Interviewer: The target is an RNA 2',3'-cyclic phosphodiesterase from a Gemmatimonadaceae bacterium: MRLFLALDLDDDVRAAVDHAREPLRALEPSLAWVPSERLHLTLRFFGDVEPPVADALVVAVGDVARQHRPFGMVIEGLGAFPNFRRARVVWCGVEHDPRLELLHHDVELAGERCGMEVEGRPFRPHVTVGRVRAPIEEARGRALRRAARGVKLHQTQAVARITLYESTLAPDGARYRRVHAASLGGD

The starting binder is a nanobody: DVQLQESGGGSVQAGGSLTLSCTASGLVEYIRRMGWYRQAPGKERELIATITRSGSPRYKDSVQGRFIITRDNTGDNTKSTVTLQMNRLKPEDTAVYYCNTELGPDYEQTWGQGTRVTVSS

A model of the two together, with the target as the first chain:
Amino acid sequence: MRLFLALDLDDDVRAAVDHAREPLRALEPSLAWVPSERLHLTLRFFGDVEPPVADALVVAVGDVARQHRPFGMVIEGLGAFPNFRRARVVWCGVEHDPRLELLHHDVELAGERCGMEVEGRPFRPHVTVGRVRAPIEEARGRALRRAARGVKLHQTQAVARITLYESTLAPDGARYRRVHAASLGGD
Amino acid sequence: DVQLQESGGGSVQAGGSLTLSCTASGLVEYIRRMGWYRQAPGKERELIATITRSGSPRYKDSVQGRFIITRDNTGDNTKSTVTLQMNRLKPEDTAVYYCNTELGPDYEQTWGQGTRVTVSS
Repeated sequence: MRLFLALDLDDDVRAAVDHAREPLRALEPSLAWVPSERLHLTLRFFGDVEPPVADALVVAVGDVARQHRPFGMVIEGLGAFPNFRRARVVWCGVEHDPRLELLHHDVELAGERCGMEVEGRPFRPHVTVGRVRAPIEEARGRALRRAARGVKLHQTQAVARITLYESTLAPDGARYRRVHAASLGGD
Repeated sequence: DVQLQESGGGSVQAGGSLTLSCTASGLVEYIRRMGWYRQAPGKERELIATITRSGSPRYKDSVQGRFIITRDNTGDNTKSTVTLQMNRLKPEDTAVYYCNTELGPDYEQTWGQGTRVTVSS
């Protein structure tokens, strides 16, 4: 099973992200824009795991969720990875939040207890909104950057549940199946 | 913008050894992990070995101690090469072996075309 742990977006947040990315979509309609229903923030990508490990991750995710209280995170701005000139991914950013960092840290520790590899890169929370499948001409990349700078995106997303997804390949892209959802709680 | 070039493979008798090689080019500095999957006839594709950018290997239990994954950390990072040394091969190791990369920040995968390995008894 190919698994990842994510935060879902509320409908109003999805709508705000859709509105925010529309100027970029108008400039590059053939870019692989992520369907609105698939927008999410990845907390941890576990990759391919055997069924016993998947069962252990379900338990561990529940344990982590119980140890964290719900909070609000701020989704803000648009950017590109590695940058707009050589863009491969267009994303919405997340304002720095120590509560999100702590949640991610505990998720990483729980994954290690289940035998997952140590993540070697710093956590960079984001929402992927589009993927570049073919190189973009430099002038068009500059136009995308200008459009992104003009976007006013500042939206609070409730962090109240973490969801374990299975990702599978289908002819028209990745399919996500909810394996388990765990509510954050103080008790 | 990651391209994979695979080499190695072929036919060998049980107990023999083979070496697979995979060279990645393009956005190599953004590769999180490289590794091999394999797919035997009528089976699902399975992960058998990975190696991180820092050189930390991991193996599926069925190949632990027989297979060795290494990564070339030399050069200017315009290319990255991983090698899978497969020792004491068994008929059940017969499969198509796929080189794989995971590219940051969102773990997008890139696949090689596959390399056939046949182990006869």

What is the site like?

Designer: It spans strands and loops, mixing arginines and acidic residues with hydrophobic side chains. The starting nanobody has no reliable placement on it. All structures and binding changes here are computed, and no measurement confirms them. Numbering is sequential along each chain, not by an antibody scheme, and each mutant is compared with its parent, the best design so far.

Interviewer: Would tyrosine in place of the binder's Arg58, in CDR2, improve on the parent?

Designer: No, it's a predicted setback. A positive charge gives way to an aromatic ring, but neither version docks convincingly, so contacts can't say why.

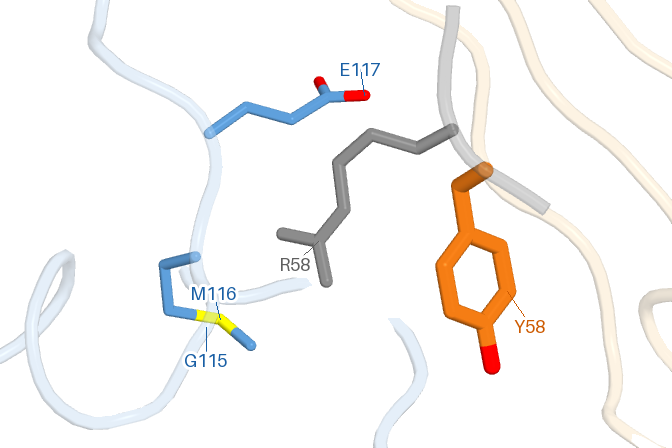
Tyrosine in place of Arg58 near target Gly115, Met116 and Glu117, with the old side chain gray, the new one orange and target residues blue. In every panel, a dashed line is a polar contact in that particular model; the text counts only contacts that most of the models share.

Interviewer: Do aspartate in place of Thr52 in CDR2 and leucine in place of Tyr107 in CDR3 weaken the interaction?

Designer: Yes, it's predicted to weaken. The placement stays uncertain, and neither change can be blamed individually.

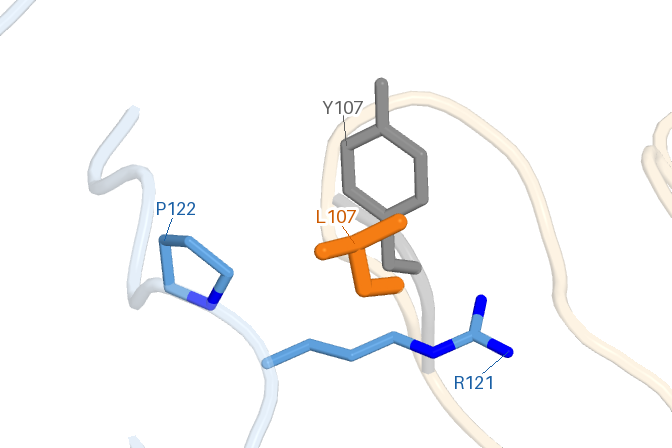
Leucine in place of Tyr107 near target Arg121 and Pro122, with the old binder laid onto the new pose.

Interviewer: Rate asparagine in place of Tyr30 in CDR1, with arginine in place of Tyr107: helps, hurts or neutral?

Designer: It hurts, by prediction. The binder trades aromatic rings for polar side chains, with no dependable pose to explain the result.

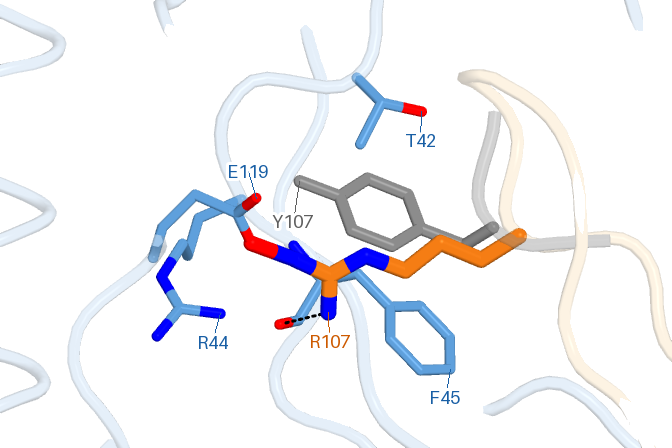
Arginine in place of Tyr107 near target Thr42, Arg44, Phe45 and Glu119.

Interviewer: What do you expect from tyrosine in place of Gly104, in CDR3?

Designer: Probably much improved binding, and a credible pose appears. The new ring rests against the target's Phe81 and Arg121, while the residue's backbone hydrogen-bonds to target Arg88. I infer that it supplies surface glycine lacks and may steady the loop. This mutant becomes the parent.

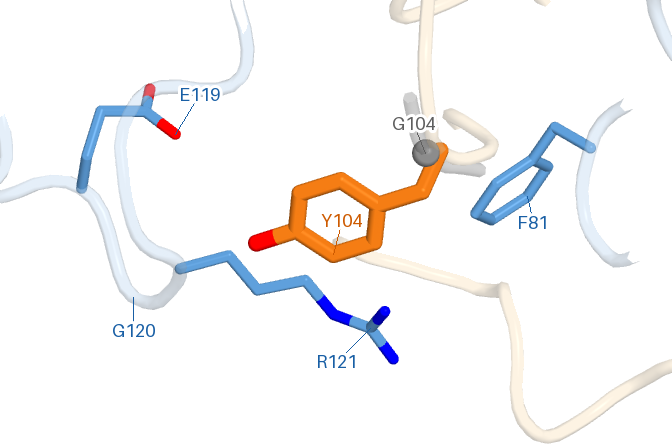
Tyrosine in place of Gly104 beside target Phe81, Glu119, Gly120 and Arg121.

Interviewer: Is proline in place of Glu102, also in CDR3, bad news?

Designer: Yes, predicted binding suffers badly. Glu102 forms a salt bridge with the target's Arg2, despite lying near the like-charged target Asp48. Proline removes the charge and constrains the backbone, either of which might explain why the pose becomes unreliable.

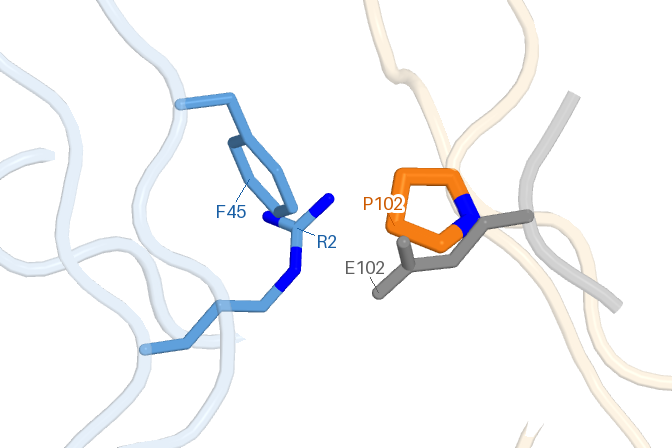
Proline in place of Glu102 near target Arg2 and Phe45.

Interviewer: Would phenylalanine in place of Arg33 in CDR1, with isoleucine in place of Tyr104, be an upgrade?

Designer: No, a large predicted setback. Arg33 pairs with the target's Glu117, which phenylalanine only grazes. Isoleucine keeps the contacts with target Phe81, Arg121 and Arg88, but the binder's Tyr107 loses hold of target Glu119. The missing salt bridge is a plausible cause, though the changes aren't separated.

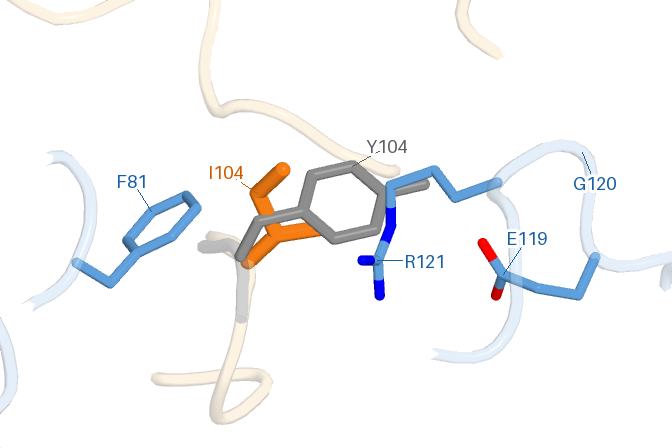
Isoleucine in place of Tyr104 beside target Phe81, Glu119, Gly120 and Arg121.

Interviewer: Do glycine in place of Tyr30 and valine in place of Glu108, in CDR3, loosen the complex?

Designer: Yes, sharply in the prediction. In the parent, Tyr30 lies against the target's Phe81 and Pro82, and Glu108 forms a salt bridge with target Arg133. With both ring and charge gone, no trustworthy pose remains. Either loss could matter.

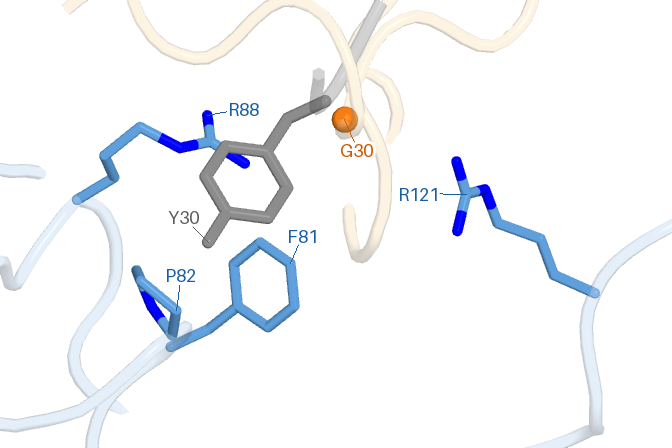
Glycine in place of Tyr30 near target Phe81, Pro82, Arg88 and Arg121.

Interviewer: How do you rate asparagine in place of Thr52?

Designer: It's predicted to help. Threonine makes no lasting contact, whereas asparagine hydrogen-bonds to the target's Glu117. Its amide reaches farther, which seems to outweigh the binder's Arg53 coming near the like-charged target Arg121. Asn52 joins Tyr104 in the parent.

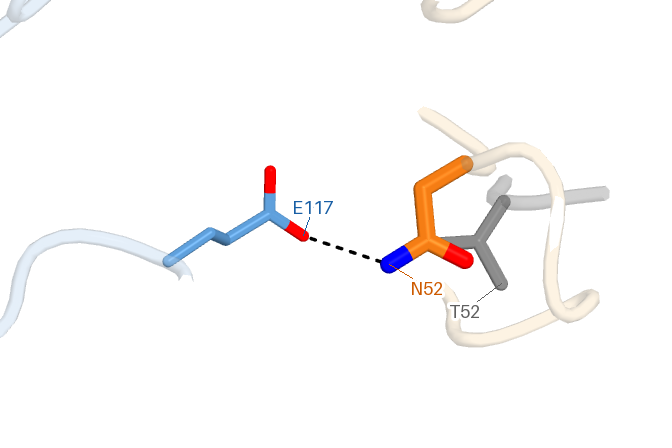
Asparagine in place of Thr52 beside target Glu117.

Interviewer: What's the likely outcome of glutamate in place of Pro105, in CDR3, with lysine in place of Tyr107?

Designer: Probably much diminished binding. Pro105 nestles against the target's Phe81, Val89 and His126. Tyr107 touches target Phe45 and Glu119, hydrogen-bonding to the latter and, through the backbone, to target Arg2. Flexible, charged side chains presumably fit these surfaces poorly, and the pair leaves the docking uncertain.

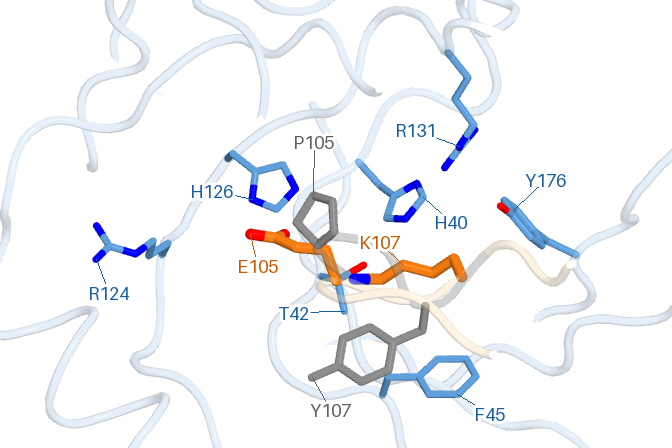
Glutamate in place of Pro105 and lysine in place of Tyr107, laid onto the parent's pose near target Phe45, Arg124, His126 and Arg131.

Interviewer: Is glycine in place of Tyr104 bad news?

Designer: Yes, computed binding falls steeply. In this parent, the tyrosine lies against the target's Glu119 and Arg121 and hydrogen-bonds to Glu119. Glycine merely brushes target Phe81, and the binder's Arg33 switches from target Asp48 to Glu117. Undoing the earlier change supports the idea that this position needs bulk.

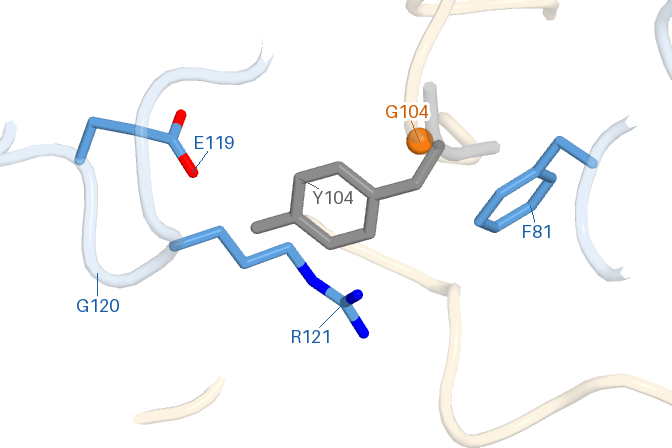
Glycine in place of Tyr104 near target Phe81, Glu119, Gly120 and Arg121.

Interviewer: Would aspartate in place of Leu27, in CDR1, beat the parent?

Designer: No, it's a lateral move in the prediction. Leucine leans on the target's Arg88. Aspartate keeps that contact and adds salt bridges to target Arg86 and Arg88. Perhaps the cost of stripping water from the charges cancels the gain. Leu27 stays.

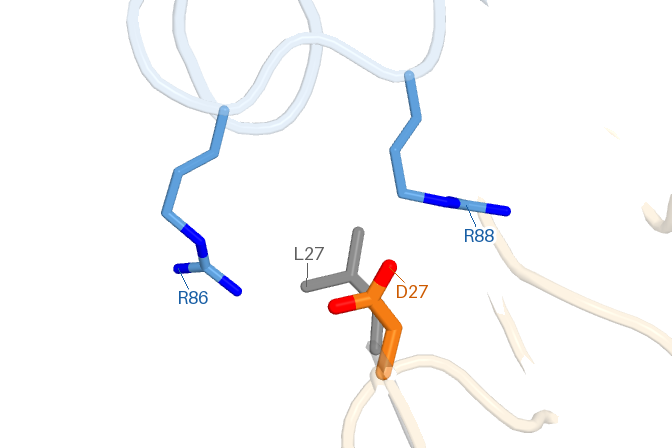
Aspartate in place of Leu27 beside target Arg86 and Arg88.

Interviewer: Does tyrosine in place of Glu102 weaken the interaction?

Designer: Yes, the predicted weakening is large. Tyrosine reaches the target's Phe45 and hydrogen-bonds to its Asp48, but the salt bridge to target Arg2 disappears, as does the one from binder Arg33 to Asp48. Proline and tyrosine both lack the negative charge, suggesting that the pairing with Arg2 matters.

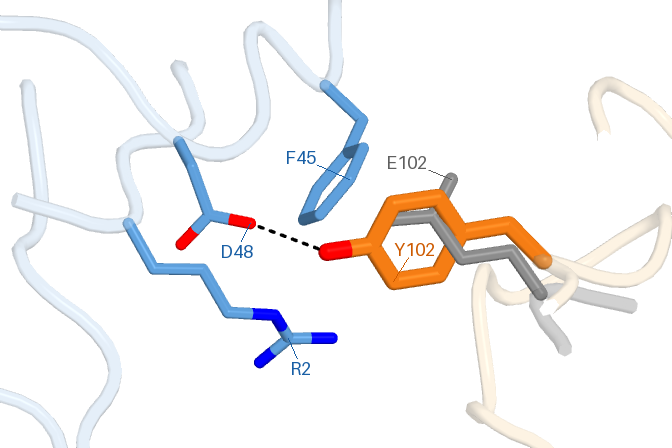
Tyrosine in place of Glu102 near target Arg2, Phe45 and Asp48.

Interviewer: Rate phenylalanine in place of Tyr104, with proline in place of Tyr107.

Designer: The pair hurts predicted binding greatly. Phenylalanine sits against the target's Phe81 and Arg121, and proline retains target Phe45 and the backbone bond to Arg2. Neither has a hydroxyl, however, and the hydrogen bonds to target Glu119 vanish. That may contribute, as may proline's rigidity or binder Arg33 losing target Asp48.

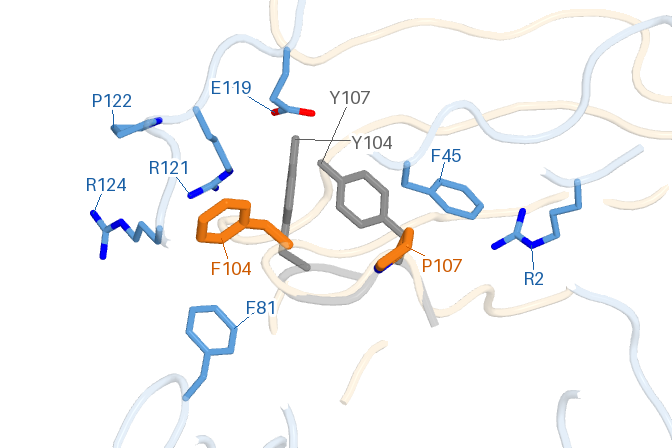
Phenylalanine in place of Tyr104 and proline in place of Tyr107 near target Arg2, Phe45, Phe81, Glu119 and Arg121.

Interviewer: What should we expect from proline in place of Glu29, in CDR1?

Designer: Probably unchanged binding. Both residues make a backbone hydrogen bond to the target's Arg121, so the side chain may matter little. Binder Arg33 again loses its bridge to target Asp48, here without evident cost. The parent keeps Glu29.

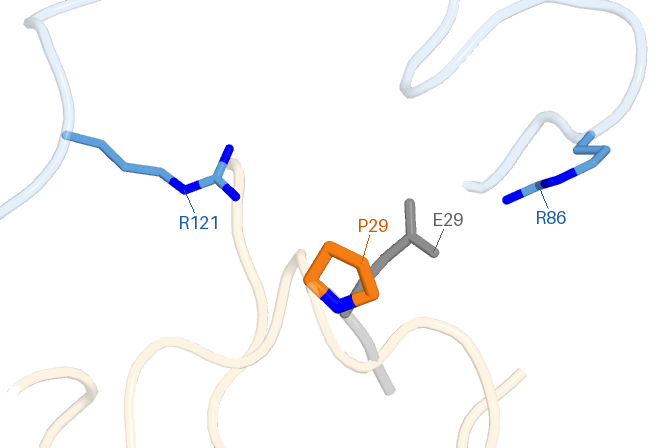
Proline in place of Glu29 near target Arg86 and Arg121.

Interviewer: Are glutamine in place of Arg32 in CDR1 and leucine in place of Ser54 in CDR2 bad news?

Designer: No, good news: predicted binding rises. Arg32 pairs with the target's Glu119 but sits near its positive Arg44. Neutral glutamine avoids that repulsion and hydrogen-bonds to target Arg121 and the Glu119 backbone. Leucine covers target Val118 and Gly120, where serine has no steady contact. Meanwhile, binder Arg33 moves from target Asp48 to Glu117, and Asn52 shifts its hydrogen bond to the target's Val118 backbone. The fit along this loop looks closer, though the credit can't be divided. Both changes carry forward.

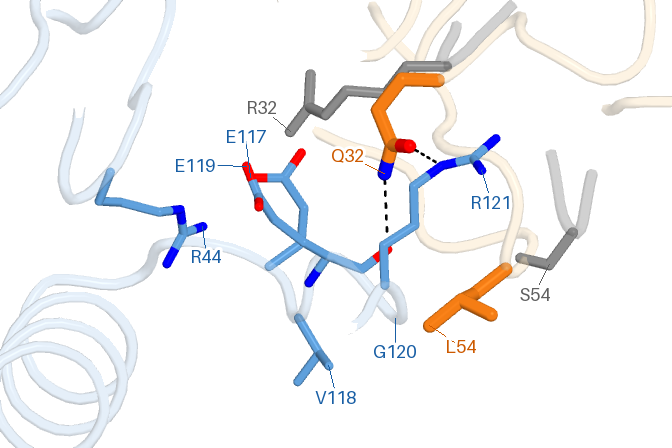
Glutamine in place of Arg32 and leucine in place of Ser54 near target Arg44 and the stretch from Glu117 to Arg121.

Interviewer: Would leucine in place of Tyr107, on its own, improve this parent?

Designer: No, it's a predicted setback. Leucine keeps the contact with target Phe45 and the backbone bond to Arg2, but cannot hydrogen-bond to target Glu119. Binder Asn52 and Leu54 also let go of target Val118, and new contacts from binder Arg58 and Gln109 don't appear to compensate. I infer that tyrosine's hydroxyl-bearing ring matters, consistent with every mutant that replaces it.

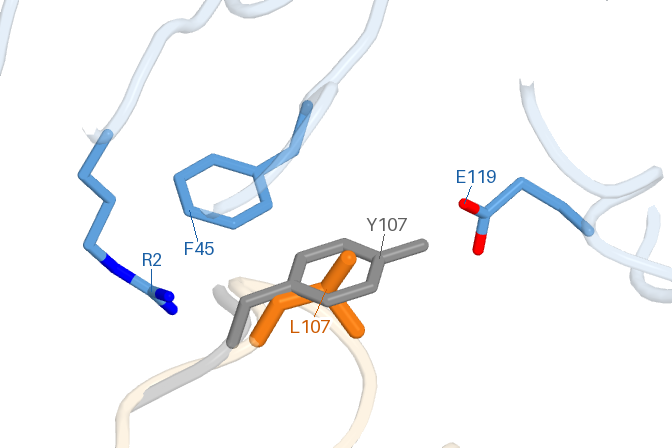
Leucine in place of Tyr107 near target Arg2, Phe45 and Glu119.

Interviewer: Which design is best overall?

Designer: The one carrying Gln32, Asn52, Leu54 and Tyr104. It has a confidently modelled interface and is predicted to bind far better than the start: DVQLQESGGGSVQAGGSLTLSCTASGLVEYIQRMGWYRQAPGKERELIATINRLGSPRYKDSVQGRFIITRDNTGDNTKSTVTLQMNRLKPEDTAVYYCNTELYPDYEQTWGQGTRVTVSS

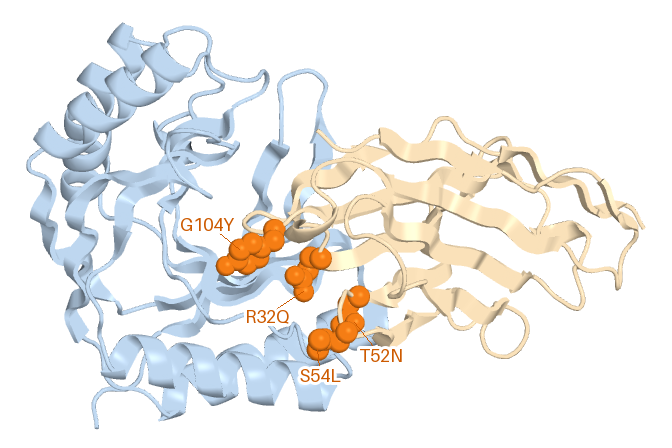
The final complex, with the target pale blue, the binder pale orange and side chains that differ from the start as orange spheres.

Interviewer: So what does this target want from a binder?

Designer: The predictions favor an interface built around CDR3. The clearest preferences are a large side chain at binder position 104, tyrosine being the best tried, against target Phe81 and Arg121; glutamate at 102 for target Arg2; and tyrosine at 107 for target Phe45 and Glu119.

Along the target's Glu117 to Arg121 loop, they favor asparagine at binder position 52 and, as a pair, neutral glutamine at 32 with hydrophobic leucine at 54.

The binder's Tyr30 and Pro105 against target Phe81, Arg33 facing target Glu117, and Glu108 facing target Arg133 look worth keeping, although each is changed only alongside another residue. Binder Asp106, pairing with target Arg131, is untested. Positions 27 and 29 tolerate the changes tried.

The predictions argue against stripping position 104 to glycine, removing the acid at 102 or replacing the tyrosine at 107, and against assuming that an extra salt bridge will tighten binding.